# A minibinder against a PABS domain-containing protein

The target is a PABS domain-containing protein from Eubacteriales, or possibly one domain of it: MAARKLVTRVERPGAELQLWENRIEGRKEWEMVINGVFIMASYNHLSSELLVKNAVQRIDKREGLDILIGGLGMGYTVKEACRYPEVVRIEVVELDPVVVRWNRLYFQDENADCLDDARVRVVNGDFHDYVMVTPHVYDIITMDIDNGPMMLVQEGNRRVYDSEFFRKVRDILAPGGVFAVWSCNHDPGLAERLEEVFSVCEMDEVIEEHNRRQVPYYLYFAYDLKPQMYGDGRR

The starting design is a minibinder of 73 residues: MKLLVKVEFAQVKDGKKVLLGSASKVVESDDLDAYYAFLREFYEKRDELFEKFPVIELVIDVREYTEDDELDE

A model of the two together, with the target as the first chain:
């Protein structure tokens, strides 16, 4: 029989975060609920891993890779990045300090203590603002910024999905670098906005399966083929 | 409206967090240039610290500047 237990709860003005442990036939699963809304679960991790894996596959550079990760979740994207010896610097930006703390306290089985890896740098702050100010250039930039109860109250999360923001991302990508965007929806408008800025936008559909339910997620990979003879300017 | 921007960096060692430094600045909510300039300055300092310490964490906290904050000045 499955058992569900509230492990911890953080309450602050305007926000309540709950961490639930589910045990199903002795197997542990985590679920996070914010303001009564289900936000993330440890069994939905394949798309988080593939966000990095499939970006690495699109990069010709095989050493000295720098990665910027927007969104920590339960640490699966950072964990995957740590698996590549060619990766030398991993910066992860997470808005919610509770998520960072829970990664250190509760998600060790899920994230393999990846935040203790010497290559990993944690920024507890706003991903948009970090992109606007970082002095670094990255080979891979991933974005997994859920529109759920993100704590930015000014004109919101949409500003990381417009073409102006994408141009800034392009400016901090190294030559041959890849921008990878996670989406819960098939979104042709997102692909179009990425193609306004980048020469190529490819989409991978990832099917997550849990308890015989299948849920598709969509990974968008945007990059320039600037070594091409004429790029998009074939007029 | 005034915003209090606090920035701190800490070394994480053996699971414990040790504060290495902090700074704060009050900016007008519509003065994005001042806000980004402050963050950029502190981010450059973070890079220096990352080269010296095996694991550090940068925290950026932004909230409304209030009467209580004025009394602490």
């Amino acid at each position: 029989m499955a058992a569900r237990k509230l492990v911890t709860r953080v309450e602050r003005p305007g926000a309540e975060l709950q961490l639930w442990e589910n045990r199903i036939e002795g197997r542990k699963e985590w679920e996070m609920v914010i303001n009564g809304v289900f936000i993330m679960a440890s069994y939905n991790h394949l798309s988080s891993e593939l966000l990095v894996k499939n970006a690495v596959q699109r990069i010709d550079k095989r050493e000295g890779l720098d990665i910027l990760i927007g969104g920590l979740g339960m640490g699966y994207t950072v964990k995957e990045a740590c698996r590549y010896p060619e990766v030398v610097r991993i910066e992860v930006v997470e808005l919610d300090p509770v998520v960072v703390r829970w990664n250190r306290l509760y998600f060790q089985d899920e994230n393999a203590d990846c935040l203790d890896d010497a290559r990993v740098r944690v920024v507890n702050g706003d991903f948009h603002d970090y992109v606007m100010v970082t002095p670094h250039v990255y080979d891979i930039i991933t974005m997994d910024i859920d529109n759920g109860p993100m704590m930015l109250v000014q004109e919101g999360n949409r500003r990381v999905y417009d073409s102006e923001f994408f141009r800034k991302v392009r400016d901090i990508l190294a030559p041959g670098g890849v921008f990878a965007v996670w989406s819960c929806n098939h979104d042709p408008g997102l692909a179009e906005r990425l193609e306004e800025v980048f020469s190529v936008c490819e989409m991978d559909e990832v099917i997550e399966e849990h308890n015989r339910r299948q849920v598709p997620y969509y990974l968008y990979f945007a990059y320039d083929l600037k070594p091409q003879m004429y790029g998009d300017g074939r007029r | 409206m005034k915003l209090l921007v606090k920035v701190e960096f800490a070394q994480v060692k053996d699971g414990k967090k040790v504060l290495l430094g902090s700074a704060s600045k009050v900016v007008e909510s519509d003065d994005l240039d001042a806000y980004y300039a402050f963050l950029r300055e502190f981010y450059e300092k973070r890079d220096e610290l990352f080269e010296k310490f095996p694991v550090i964490e940068l925290v950026i906290d932004v909230r409304e500047y209030t009467e209580d904050d004025e009394l602490d000045e």

The site includes a target strand, V120 to N124, and a helix bearing D129, Y130, M132 and V133, followed by P135 and H136. The target's charged R89, E91 and R104 lie nearby. The starting binder pairs its third strand with the target strand and lays its first helix against the target helix.

All structures and binding effects here come from computation rather than measurement. Each mutant is made from, and compared with, the best design so far, called the parent. Replacements are always in the binder, and every residue numbered above 73 belongs to the target.

## The first helix and the charges around the site

If R40→L + E57→N is introduced, the predicted verdict for binding is impairment. In the parent, R40 rests on the target's V133, while E57 lies against V122 and forms a salt bridge with R104. The mutant cannot be placed reliably on the target. Neutral asparagine cannot keep the salt bridge, which is a plausible cost, but the two replacements are not tested separately. The parent stays.

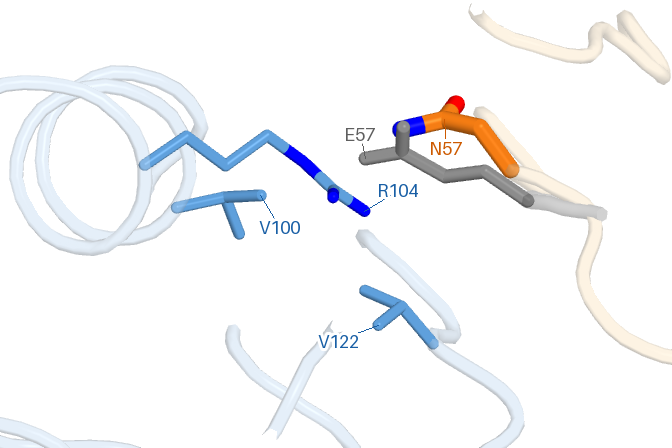
E57→N is laid onto the parent's pose, with the old side chain gray, the new one orange, and target residues V100, R104 and V122 blue. Each close-up shows one of several predicted models, with close polar atoms joined by dashes; the discussion ignores those that don't recur across predictions.

If D47→P is introduced into the binder, binding is expected to stay about the same. D47, in the first helix, has a salt bridge to the target's R89 and a hydrogen bond to H136, but also sits near the like-charged E91. Proline makes no lasting contact. The binder's R46 also loses its bonds to E91 and Y130, while the backbone of F50 gains a hydrogen bond to R121. That bond and the relief of repulsion may offset the losses. The parent is kept.

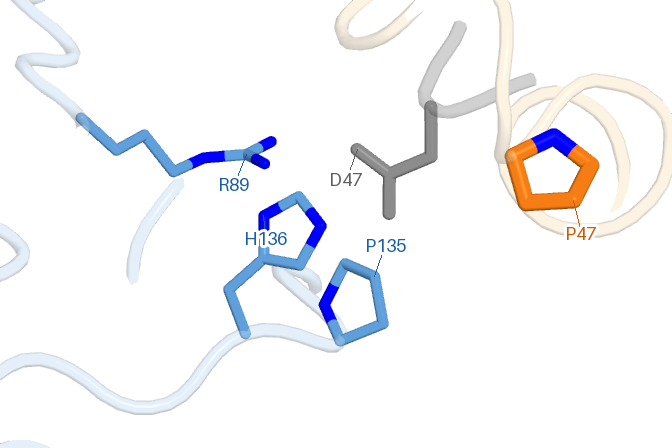
D47→P is shown with target residues R89, P135 and H136.

Prediction places L39→V + F50→M below the parent. Both positions are in the first helix, where L39 grazes the target's D129 and V133 and F50 leans on R121. No dependable complex emerges for the mutant. Valine is shorter than leucine and less suited to a helix, and methionine has no flat ring to lay against arginine, so either could be responsible. Neither is carried forward.

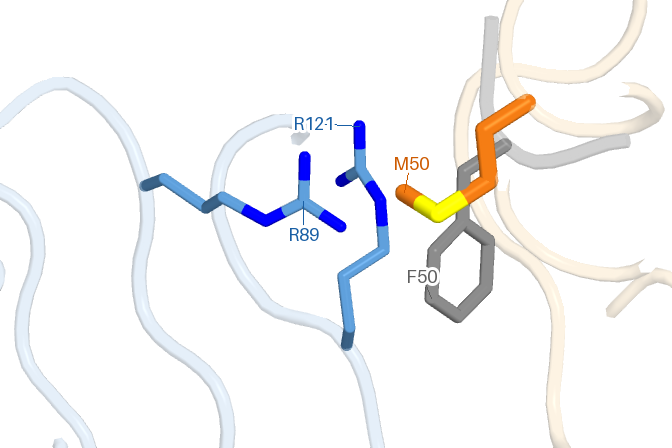
F50→M is laid onto the parent's pose beside target residues R89 and R121.

The mutant F50→W + E51→D shows a computed gain in affinity. Where phenylalanine meets only the target's R121, tryptophan spreads across R89, R119 and R121. Its broad ring suits arginine, offering a surface to both the aliphatic stem and the charged tip. Position 51 has no persistent contact before or after, so tryptophan is the likelier cause, although it is not tested alone. This mutant becomes the parent.

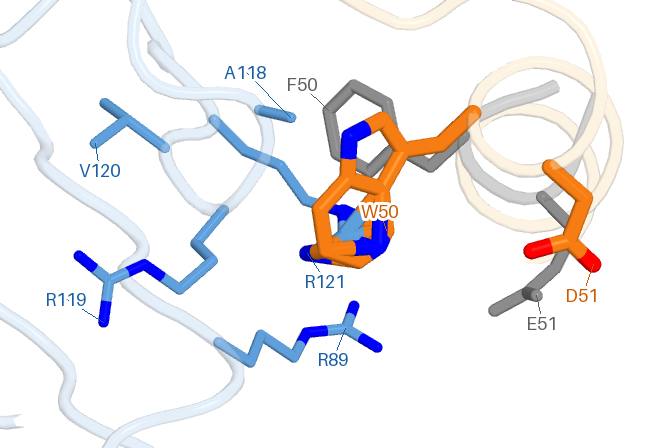
F50→W + E51→D is shown with target residues R89, A118, R119, V120 and R121.

After R40→K, the binder is predicted to match the parent in affinity. Arginine lies against the target's V133, whereas lysine only brushes it. Along the same helix, L39 loses its packing with V133, and Y43 with P135. Another long, positive side chain apparently serves here despite the looser fit. The parent keeps R40.

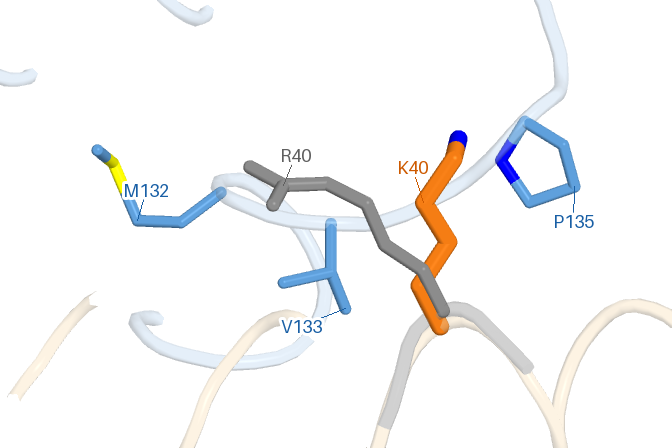
R40→K is shown with target residues M132, V133 and P135.

## From the helix through the loop to the pairing strand

With D47→Q + I56→M in place, the modelled binder engages the target better than the parent does. Glutamine gives up the aspartate's bonds to the target's R89 and H136 and merely skims P135 and H136. In the third strand, I56 only grazes R121 and V122, but M56 forms a backbone hydrogen bond with V122.

Elsewhere in the binder, R40 gains a hydrogen bond to the backbone of M132, and W50 settles against E91 and hydrogen-bonds to it. R46 loses its bonds to E91 and Y130, but also its closeness to the like-charged R89. Longer strand pairing and a better seated tryptophan may explain the result, though neither replacement can take sole credit. Both are carried forward.

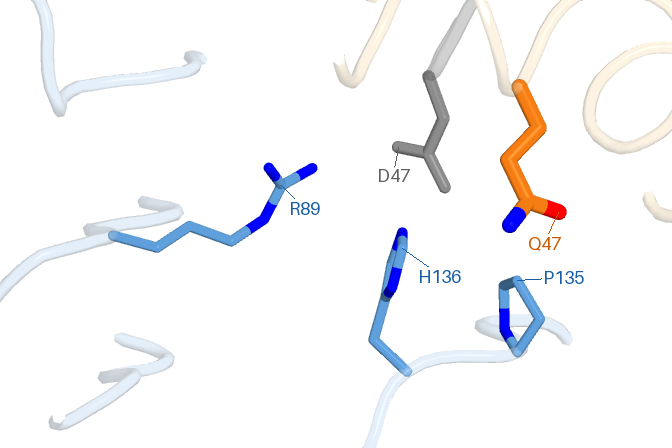
D47→Q is shown with target residues R89, P135 and H136.

For F53→L, the predicted verdict is improved binding. This loop residue hydrogen-bonds to the target's R121 through its backbone both before and after. The binder's Y43 gains a hydrogen bond to Y130, while L58 loses its packing against that same residue. These shifts do not clearly explain the gain. L53 joins the parent.

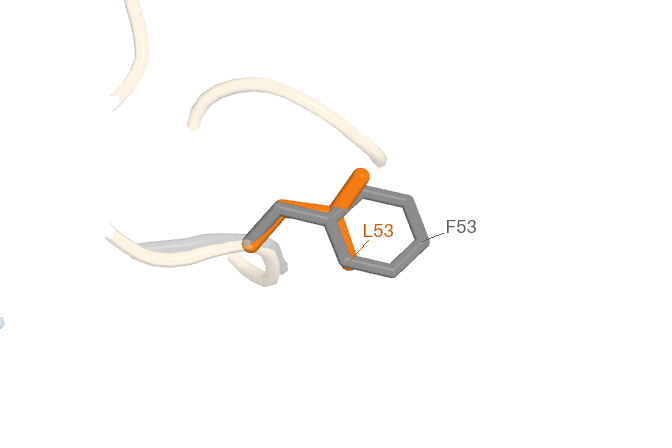
F53→L is shown, with no target residue close enough to be drawn.

If Y43→I + V55→N is introduced, binding is expected to improve. In the helix, Y43 hydrogen-bonds to the target's Y130 and H136 and lies against Y130 and P135. Isoleucine instead makes nonpolar contact with V133 and P135, and the binder's L58 regains its contact with Y130. In the loop, V55 simply rests on D116, whereas asparagine hydrogen-bonds to the backbone of L115, D116 and D117. An aliphatic group on a nonpolar patch and an amide beside exposed backbone both make chemical sense, and either may contribute. Both enter the parent.

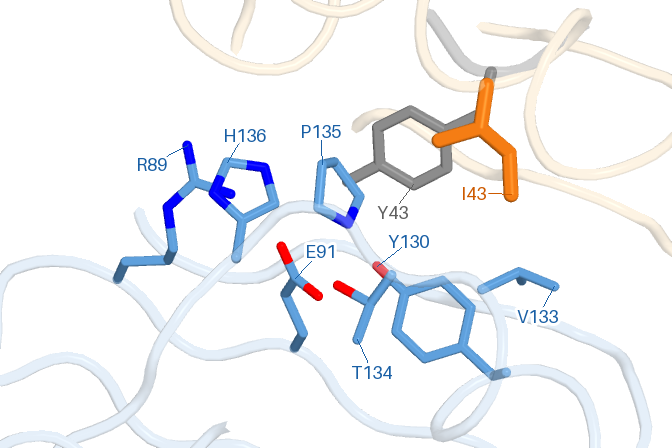
Y43→I is shown with target residues including Y130, V133, P135 and H136.

## The strands and the binder's outer surface

K2→E + D72→E is computed to be level with the parent. Position 2, in the first strand, and position 72, in the second helix, have no stable contact with the target in either form. This is probably why even a charge reversal makes little difference. The parent is unchanged.

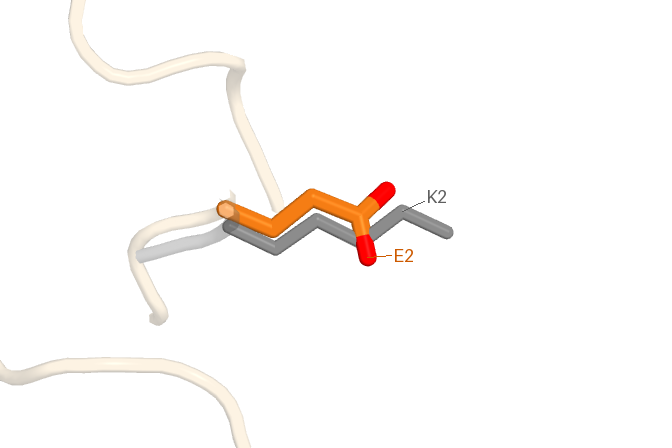
K2→E is shown, with no target residue near enough to appear.

The mutant R40→Q + L58→P shows a large predicted loss in affinity. In the parent, R40 touches the target's V133 and hydrogen-bonds to the backbone of M132. L58 pairs its backbone with V122 and N124 and sets its side chain against V123 and Y130. The mutant has no reliable bound arrangement. Proline lacks a backbone NH and fits poorly within a strand, so broken pairing is a likely cause, though the shorter glutamine may add to it. Both replacements are dropped.

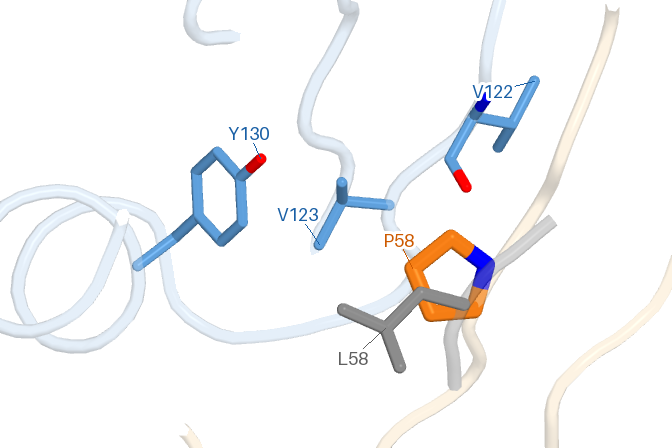
L58→P is laid onto the parent's pose beside target residues V122, V123 and Y130.

After A10→S + T66→Q, the binder's expected affinity is on a par with the parent's. Neither position 10, in the first strand, nor position 66, in a loop, holds a contact with the target before or after, which fits the neutral result. The parent stays.

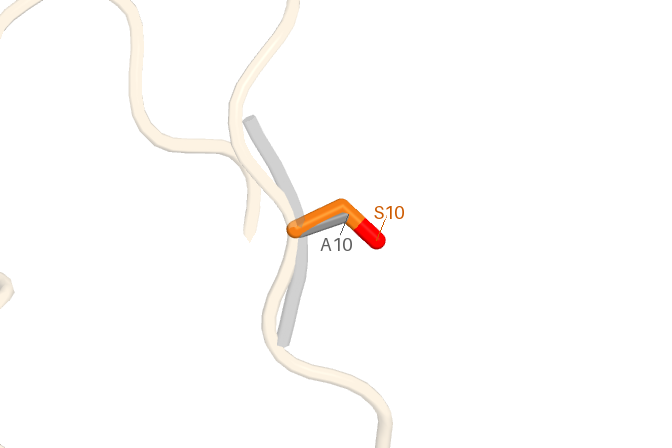
A10→S is shown, with no target residue within drawing range.

## The two ends of the first helix

With D51→E + L53→A in place, the target is predicted to be engaged about as well as by the parent. By now D51 lies against the target's R89 and forms a salt bridge with it, while its backbone bonds to R121. Glutamate lacks the bridge, but bonds through its backbone to R89 and R121 and touches H136. Alanine keeps the backbone bond from position 53 to R121. The binder's W50 trades its hydrogen bond to E91 for one to Y130 and a backbone bond to R89, and I43 slips off V133. The exchanges seem to cancel, and the parent is retained.

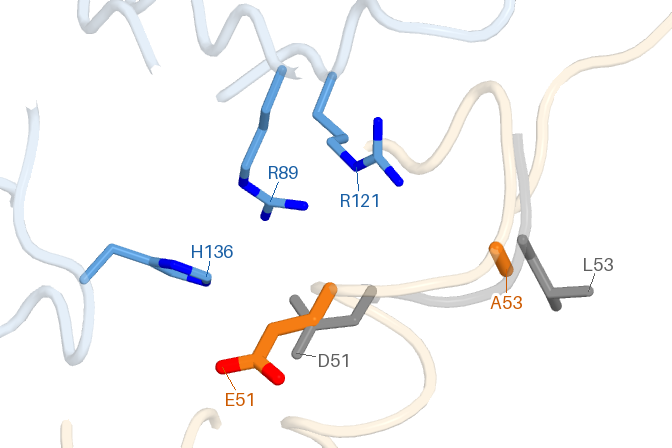
D51→E + L53→A is shown with target residues R89, R121 and H136.

If L32→K is introduced, the computed verdict is essentially no change in binding. Although position 32 belongs to the first helix, neither leucine nor lysine makes a lasting contact there, so the new charge presumably has no partner on the target. The parent keeps L32.

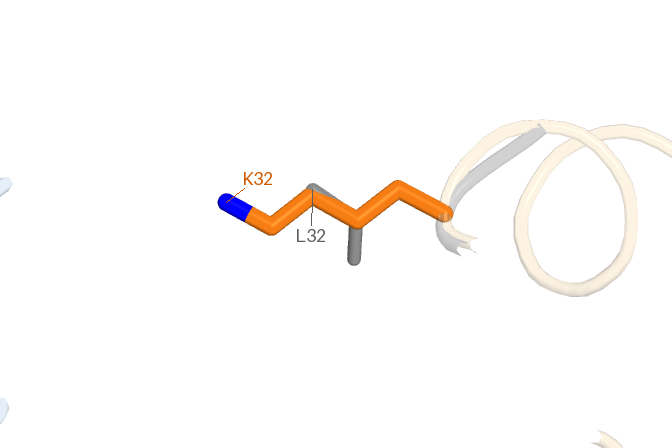
L32→K is shown, with no target residue close enough to be drawn.

If Y35→V + L53→M is introduced, binding is predicted to weaken greatly. Y35 lies against the target's D129 and hydrogen-bonds to it, while L53 bonds to R121 through its backbone. The mutant's position on the target is uncertain. Valine has neither the reach nor the hydroxyl of tyrosine, and position 53 keeps its bond as phenylalanine, leucine or alanine. Suspicion therefore falls mainly on Y35→V, though methionine is not cleared. Neither is kept.

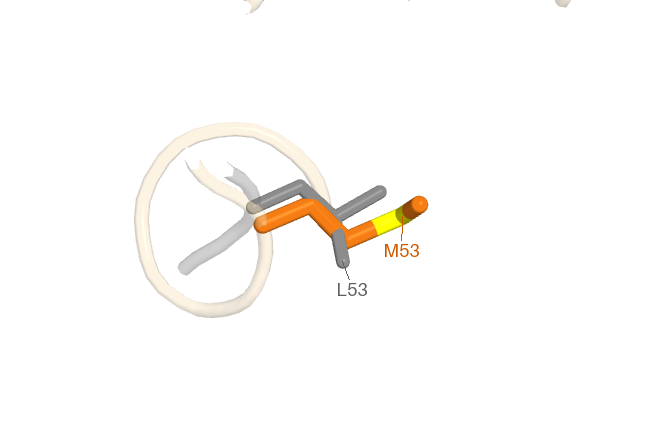
L53→M is laid onto the parent's pose, with no target residue near enough to appear.

Prediction places W50→A + D51→E far below the parent. W50 lies against the target's E91, R121 and V123 and hydrogen-bonds to E91, while D51 bridges to R89, and both bond to R121 through their backbones. No trustworthy complex is obtained for the mutant. Since D51→E is tolerated alongside L53→A, removal of the large ring is the probable cause. The parent stands.

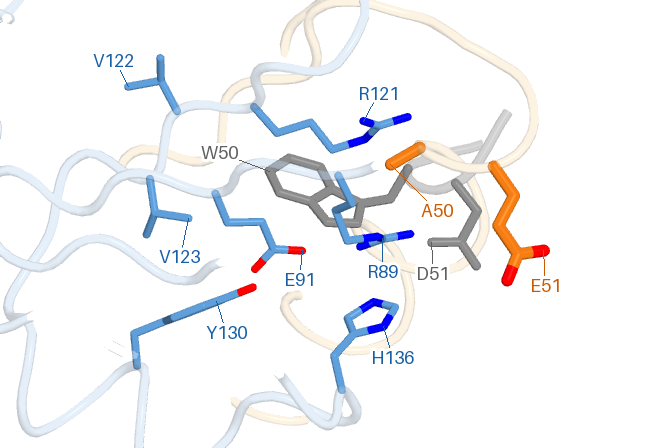
W50→A + D51→E is laid onto the parent's pose among target residues including R89, E91, R121 and V123.

## The interface as a whole

The best design carries Y43→I + D47→Q + F50→W + E51→D + F53→L + V55→N + I56→M. It is predicted to bind far better than the starting design, and its interface is modelled with confidence.

Its sequence is: MKLLVKVEFAQVKDGKKVLLGSASKVVESDDLDAYYAFLREFIEKRQELWDKLPNMELVIDVREYTEDDELDE

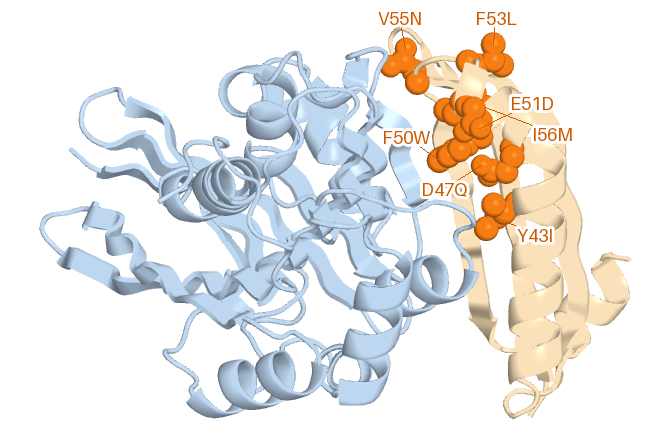
The whole final complex is shown with the target pale blue, the binder pale orange, and the side chains that differ from the start as orange spheres.

The predictions favor a binder strand whose backbone, at positions 56, 58 and 60, pairs with the target's V122 and N124. In the best design this strand has methionine at 56, an acid at 57 facing R104, and leucine at 58 against V123 and Y130. In the preceding loop, leucine is preferred to phenylalanine at 53, and asparagine at 55 reaches the target backbone from L115 to D117.

Along the binder's helix, the favored arrangement has tyrosines at 35 and 36 bonded to D129, aliphatic residues at 39 and 43 on the V133 and P135 patch, and a long, positive side chain at 40. At 50 it has a large aromatic, best supplied by tryptophan among those tried, set against E91, R121 and V123, with an acidic neighbor at 51.

The predictions argue against proline in the pairing strand, small side chains at 35 or 50, and loss of the charge at 57, although each warning is inferred from a double mutant. The salt bridge from position 47 appears dispensable, and the replacements tried away from the interface, at 2, 10, 32, 66 and 72, bring no predicted benefit.